Q: How does a binder grip a helical surface where oily phenylalanines lie among charged side chains? The target is large ribosomal subunit protein uL29 from an Acidobacteriota bacterium, and the binder is an 88-residue minibinder that meets it with two helices.

Target sequence: MKSNNTAELREKTADELQTRERELTEQLFKLRFQRATGRIESPAKMRQVRREIARIKTLLNEKSRA

Starting binder: DRPLTLEEIIEALQALIREAQAMIRQEQRALRRLRAELRRLKASGKATKEEIERVEREIRVVIRFLKILRNYLAQLKAALAAALAKRQ

This is the structural model for those sequences.
């Protein structure tokens, strides 16, 4: 994942954040499948993707309360 | 780092299958909600073209993601079957 900037994520609409969450979820499934099938995996990359998903979920919850 | 044992591979694949199935159910619910919303907008006679197109776009996004999830689920099941055959 390239961006760790929460301020940029806050500028996105709920639709854009949901689309980004789906993209990251697809990436995480691919990484976990690679790990399970004997490919070398990157624990750092998996942590980064999980952190960004958590950030997006928090922001989506905040937007739904507005 | 060390390779996963066969049992660890089986466990990881089973967890991934459960998670993919849960995501498919979540997306199917979202699709039902979006289709119901689209029907309401069209029946109201008051929805703008832009409101209808936004919902139609979201439906296409969900359908695309369901295809991706179902494809991964099929790959996961095939990998699990192969791993279980090795255990026997």
């Amino acid at each position: 994942m390239k961006s760790n900037n929460t301020a940029e994520l806050r500028e996105k609409t709920a639709d854009e954040l949901q689309t980004r969450e789906r993209e990251l979820t697809e990436q995480l499934f691919k990484l976990r499948f690679q790990r399970a099938t004997g490919r070398i995996e990157s624990p750092a990359k998996m942590r980064q993707v999980r952190r960004e998903i958590a950030r997006i979920k928090t922001l989506l919850n905040e937007k739904s309360r507005a | 780092d060390r390779p996963l044992t066969l049992e660890e591979i089986i466990e990881a694949l089973q967890a991934l299958i459960r998670e993919a199935q849960a995501m498919i159910r979540q997306e199917q619910r979202a699709l039902r909600r979006l289709r119901a919303e689209l029907r309401r907008l069209k029946a109201s006679g008051k929805a703008t073209k832009e409101e209808i197109e936004r919902v139609e776009r979201e439906i296409r996004v969900v359908i695309r993601f369901l295809k991706i999830l179902r494809n991964y689920l099929a790959q996961l099941k095939a990998a699990l079957a192969a791993a279980l055959a090795k255990r026997q």

A: It has to shelter the rings from water while leaving the charges either solvated or suitably paired. Every structure and binding effect discussed here is a computed prediction, not a measurement. Each trial is compared with the reference, the best design so far.

Q: The first trial is R54→W, on helix 2, where the arginine forms a salt bridge with target D15. Would that hurt how this binder sticks?

A: Yes, it's predicted to hurt. The tryptophan only grazes D15. Binder A20 gains contact with target F29, but that apparently cannot repay the lost charge pair. The starting design remains the reference.

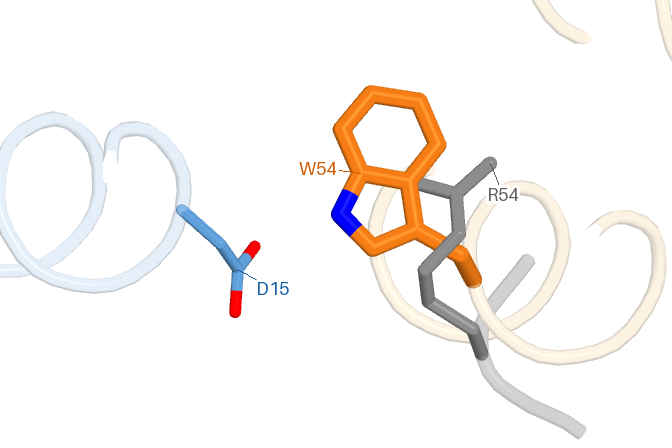
R54→W beside target D15, with the old side chain gray, the new one orange and target residues blue. Throughout, dashed lines are the polar contacts of just the one model drawn; some don't hold up in repeat predictions, and the text doesn't count them.

Q: Binder A12, on helix 1, just brushes target A36. What is your best estimate: does A12→E strengthen, weaken or preserve binding?

A: Strengthens, by this estimate. The glutamate forms salt bridges with target R32 and R35, which probably outweigh the loss of contact between binder M23 and target F29. A12→E enters the reference.

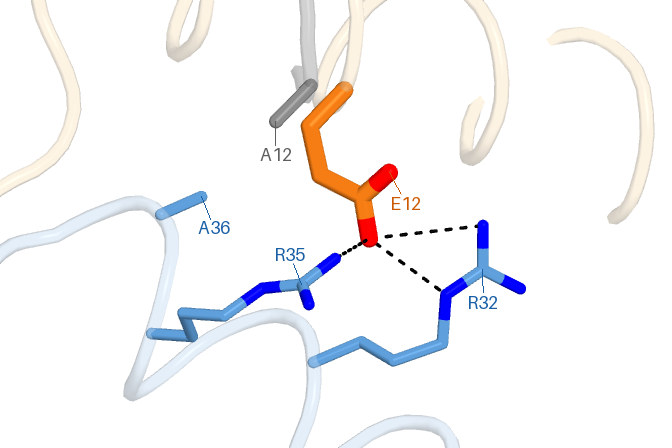
A12→E with target R32, R35 and A36.

Q: Binder L16, on helix 1, rests against target R32. Is binding gained or reduced with L16→D?

A: Greatly reduced, in the prediction. No reliable pose emerges, so the new contacts are unknown. An acid near arginine sounds attractive, but leucine may provide nonpolar cover that a short, charged aspartate cannot. The leucine stays.

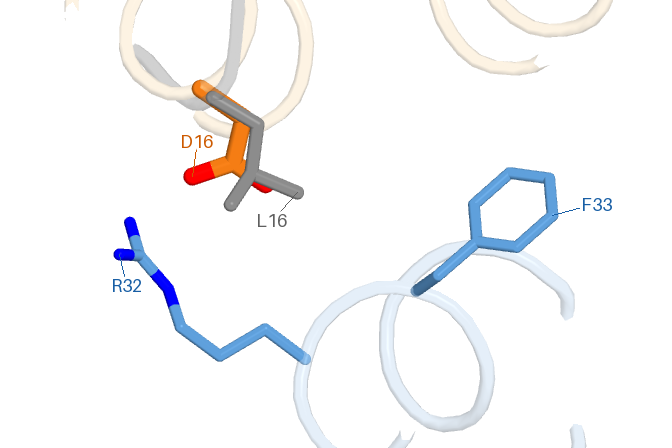
L16→D laid onto the earlier design's pose, with target R32 and F33.

Q: On helix 2, binder I68 touches target E26, while A82 has no steady partner. Would I68→V together with A82→K hurt binding?

A: No, likely no real effect in the model. The valine still touches E26, and the lysine finds no lasting contact. Binder E58 and R64 pair with target R22 and E26 respectively, and binder M23 regains target F29, but binder E12 loses target R35. These shifts may cancel out. Neither mutation is kept.

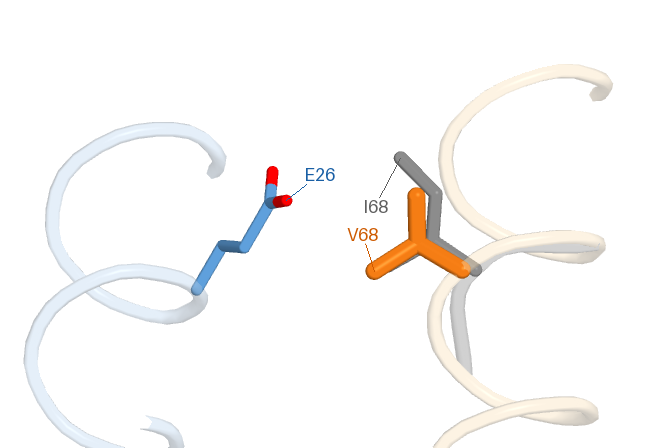
I68→V with target E26.

Q: Binder E58, on helix 2, sits close to another acid, target D15. How do you estimate E58→M affects binding?

A: It strengthens it, by this estimate. Methionine lies against D15, plausibly replacing repulsion with packing. Binder M23, V61 and Y72 also gain contact with target F29, T19 and K30, respectively. The reference now carries A12→E and E58→M.

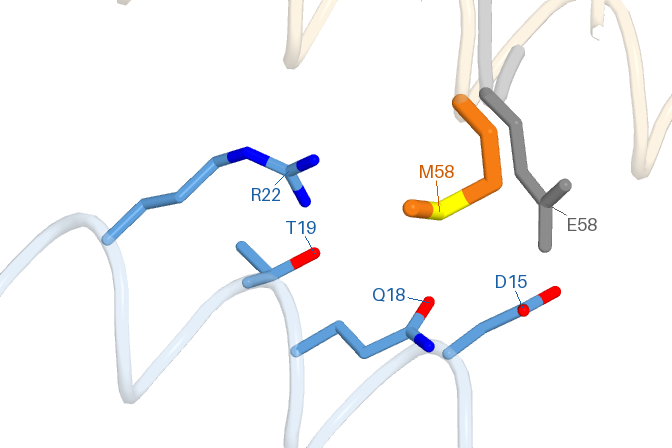
E58→M with target D15, Q18, T19 and R22.

Q: Binder V62, on helix 2, scarcely reaches target R22. Is binding gained or reduced with V62→Y?

A: Reduced, the prediction says. The tyrosine leans on R22 and hydrogen-bonds to it, while binder Y72 gains contact with target F33 and a hydrogen bond to the backbone of target F29. However, binder V61 loses target T19, so the larger residue may disturb neighboring packing. The reference stands.

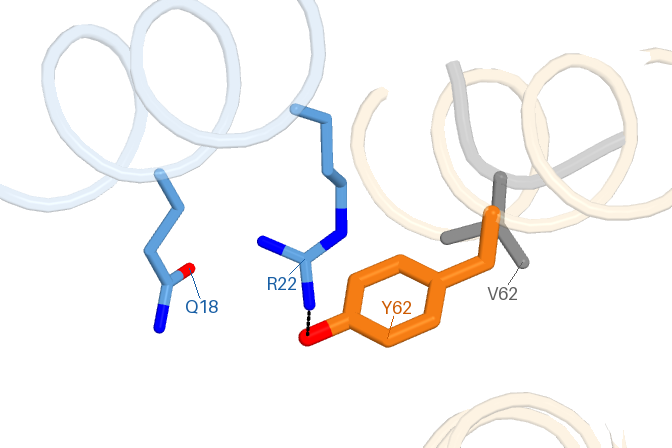
V62→Y with target Q18 and R22.

Q: That neighbor, binder V61, sits against target T19. Would V61→N hurt the binder's hold?

A: Yes, it's expected to hurt. Asparagine hydrogen-bonds to T19, but polar groups must give up water to meet each other, and that trade is probably worth less than valine's packing. The valine is retained.

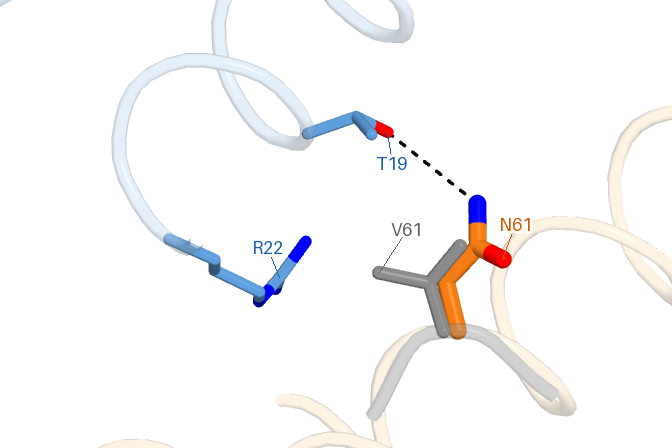
V61→N with target T19 and R22.

Q: Binder M23, on helix 1, lies across target T25 and F29. Would you estimate that M23→Y strengthens, weakens or preserves binding?

A: Preserves it, by this estimate. Tyrosine covers the same residues, suggesting that there is room for a ring but no particular reward. The reference is unchanged.

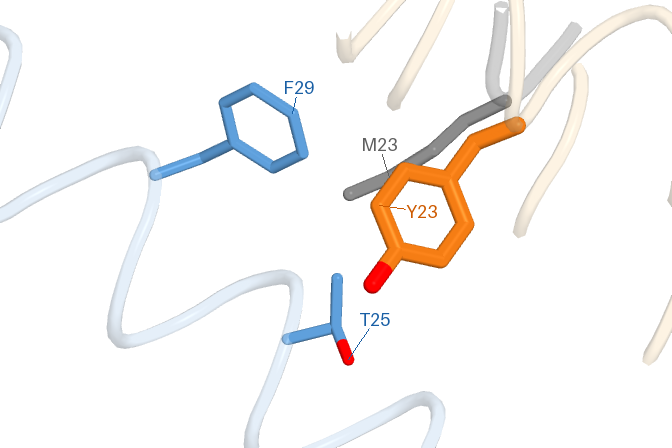
M23→Y with target T25 and F29.

Q: Binder E27, on helix 1, forms a salt bridge with target R22, and binder F65, on helix 2, presses on target R22 and T25. Is binding gained or reduced with E27→N plus F65→L?

A: Sharply reduced, as modelled. Asparagine hardly reaches R22, and leucine contacts target R22 and E26, leaving T25. Farther off, binder R54 loses its bridge to target D15, and binder L69 and A79 come away from target F29 and F33. Binder Y72 and L76 pick up F33 and F29, respectively, without rescuing the result. Losing the charge or the ring could be responsible, and this trial cannot separate them. Both mutations are dropped.

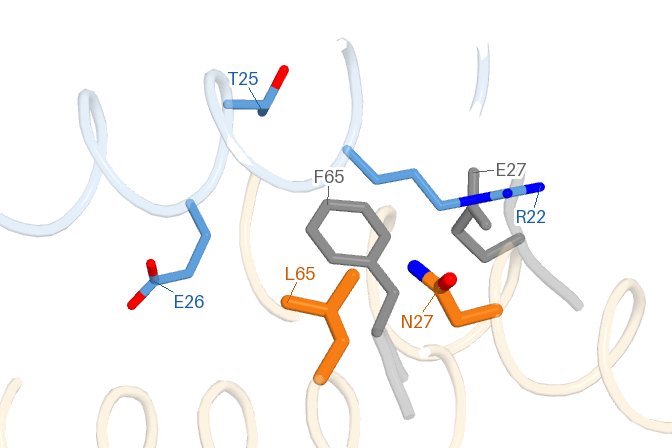
F65→L and E27→N with target R22, T25 and E26.

Q: Binder L4, in a loop, touches target R35. Would it hurt to combine L4→A with F65→D, again replacing the ring against target R22 and T25?

A: Yes, it's predicted to hurt badly. The pose shifts, alanine has no steady contact, and aspartate only skims R22. Binder L13, M23 and R54 lose their interactions with target F33, T25 and D15, respectively, though binder Y72 gains F33. Putting a charge in place of a packed ring is a plausible cause, but L4→A may contribute. Neither is carried forward.

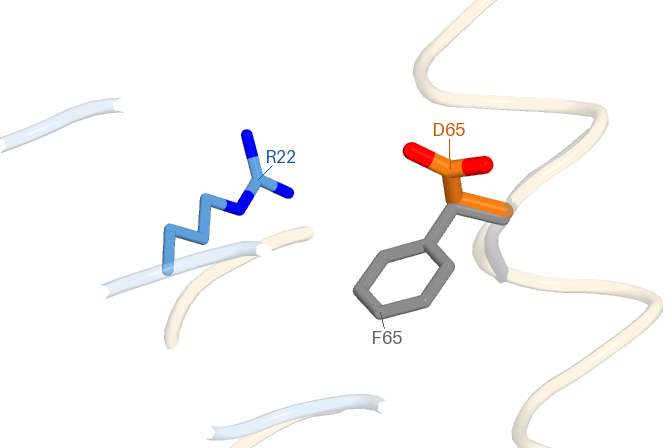
F65→D with target R22, the old binder laid onto the new pose.

Q: Back at binder V62, with its faint touch on target R22, what is your estimate for V62→Q?

A: It weakens binding greatly, by this estimate. Like tyrosine, glutamine hydrogen-bonds to R22 while binder V61 loses target T19. A compact nonpolar residue seems to suit this spot, though the contacts don't explain the size of the drop. The valine stays.

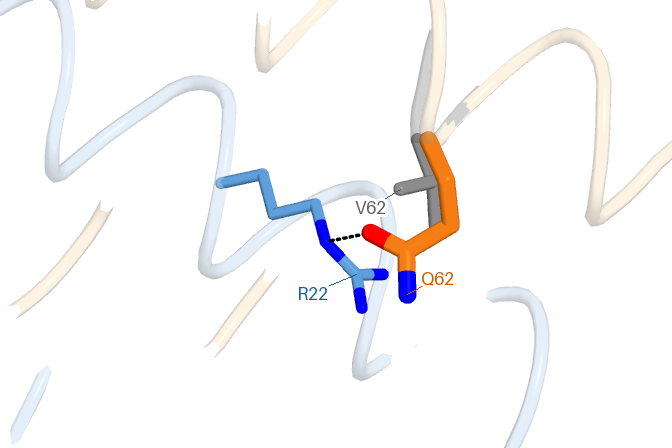
V62→Q with target R22.

Q: Binder A15, on helix 1, makes only glancing contact with target R32. Is binding gained or reduced with A15→Q?

A: Neither; it's predicted to be about unchanged. Glutamine also just brushes R32, so this position probably contributes little to the interface. The reference keeps alanine.

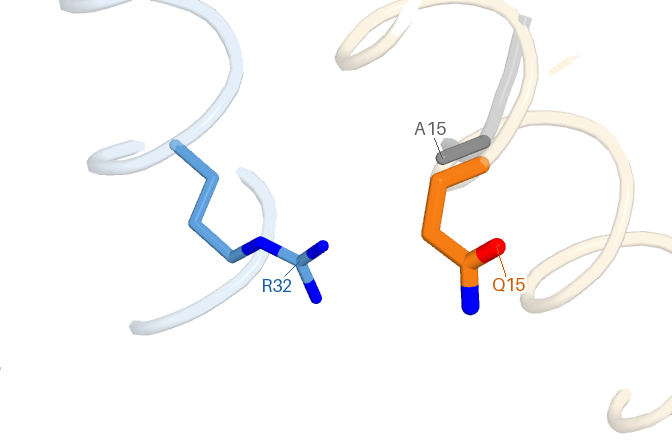
A15→Q with target R32.

Q: Would M23→F hurt, replacing the binder methionine that covers target T25 and F29?

A: No, the model suggests no real effect. Phenylalanine keeps those contacts, and binder Y72 gains target F33. As with tyrosine, a ring seems to do much the same job as methionine, and the mutation is not kept.

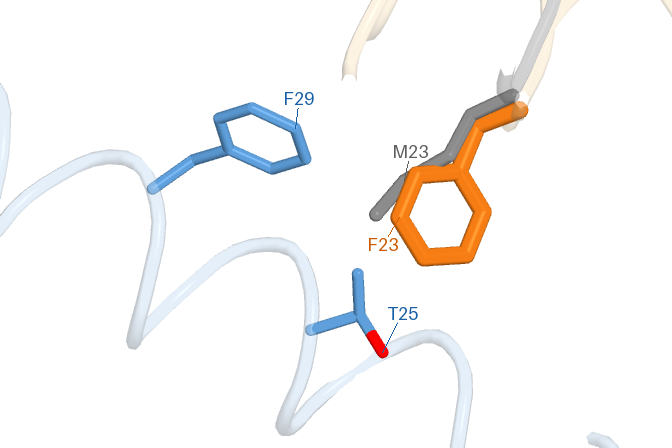
M23→F with target T25 and F29.

Q: Binder L13, on helix 1, nestles against target F33 and A36. By your best estimate, does L13→Y strengthen, weaken or preserve binding?

A: Preserves it, by this estimate. Tyrosine meets the same partners, so either side chain apparently supplies enough nonpolar surface. The reference retains leucine.

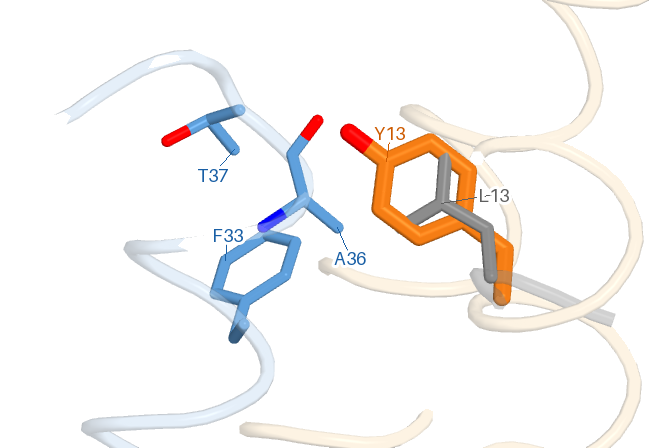
L13→Y with target F33, A36 and T37.

Q: Binder M23 contacts target T25 and F29, while binder L76, on helix 2, contacts target F33. Is binding gained or reduced with M23→R plus L76→F?

A: Gained, according to the prediction. Arginine forms a salt bridge with target E21 and a hydrogen bond to T25, despite lying near the positive charge of target R22. Phenylalanine spans both F29 and F33. The polar pairing, the broader aromatic packing or both could account for the gain, since neither mutation appears alone. Both join the reference.

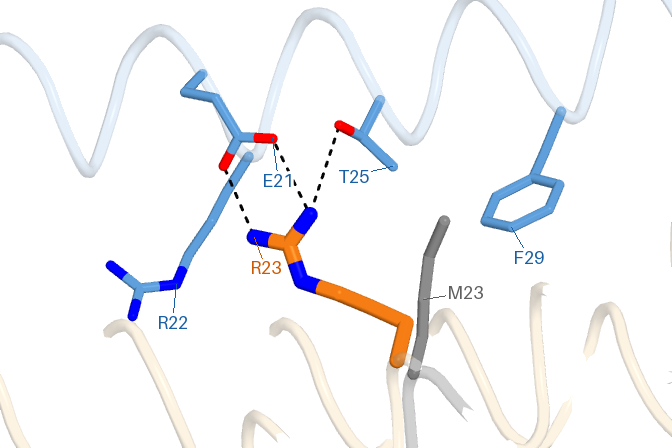
M23→R with target E21, R22, T25 and F29.

Q: Binder D1, in the loop that begins the chain, lightly touches target P43. Would D1→M hurt binding?

A: No, it's expected to make no real difference. Methionine finds no steady partner, perhaps because the chain end is mobile. The mutation is left out.

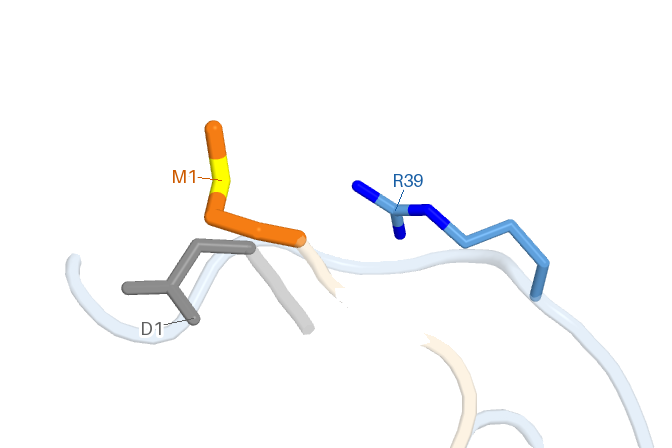
D1→M with target R39.

Q: Which design ranks best overall?

A: The one carrying A12→E, M23→R, E58→M and L76→F. Its predicted binding is far better than the starting design's, and its interface is modelled with confidence.

Its sequence is: DRPLTLEEIIEELQALIREAQARIRQEQRALRRLRAELRRLKASGKATKEEIERVERMIRVVIRFLKILRNYLAQFKAALAAALAKRQ

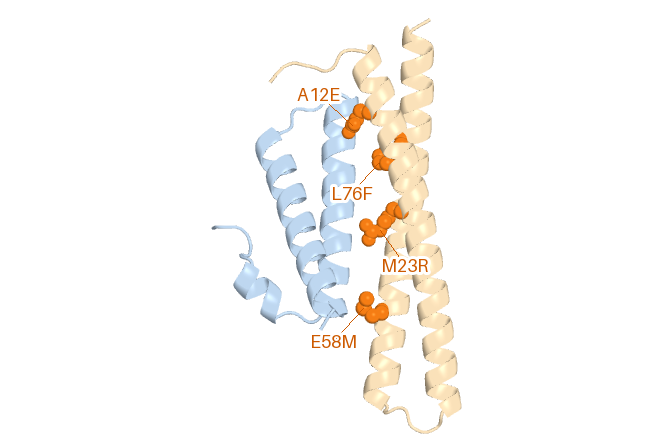
The whole final complex, with the target pale blue, the binder pale orange and side chains that differ from the start as orange spheres.

Q: So what does this target want from a binder?

A: The predictions favor broad, mostly nonpolar cover over target F29 and F33, with binder L13, L16, A20, L69, F76 and A79 contributing. Further along, they favor keeping binder F65 against target R22 and T25. Around that packing they favor complementary charges: binder E12 and E19 with target R32, binder E27 with target R22, binder R23 with target E21, and binder R54 with target D15. The evidence for binder R23, E27, F65 and F76 comes from paired mutations, so their individual worth is uncertain.

Near target D15 and T19, the predictions prefer methionine to an acid at binder position 58, and compact valines at 61 and 62. Rings at binder positions 13 and 23 are tolerated without clear benefit. The predictions argue against an aspartate at 16, against trading the charge at 54 for bulk, and against giving up those valines for a hydrogen bond.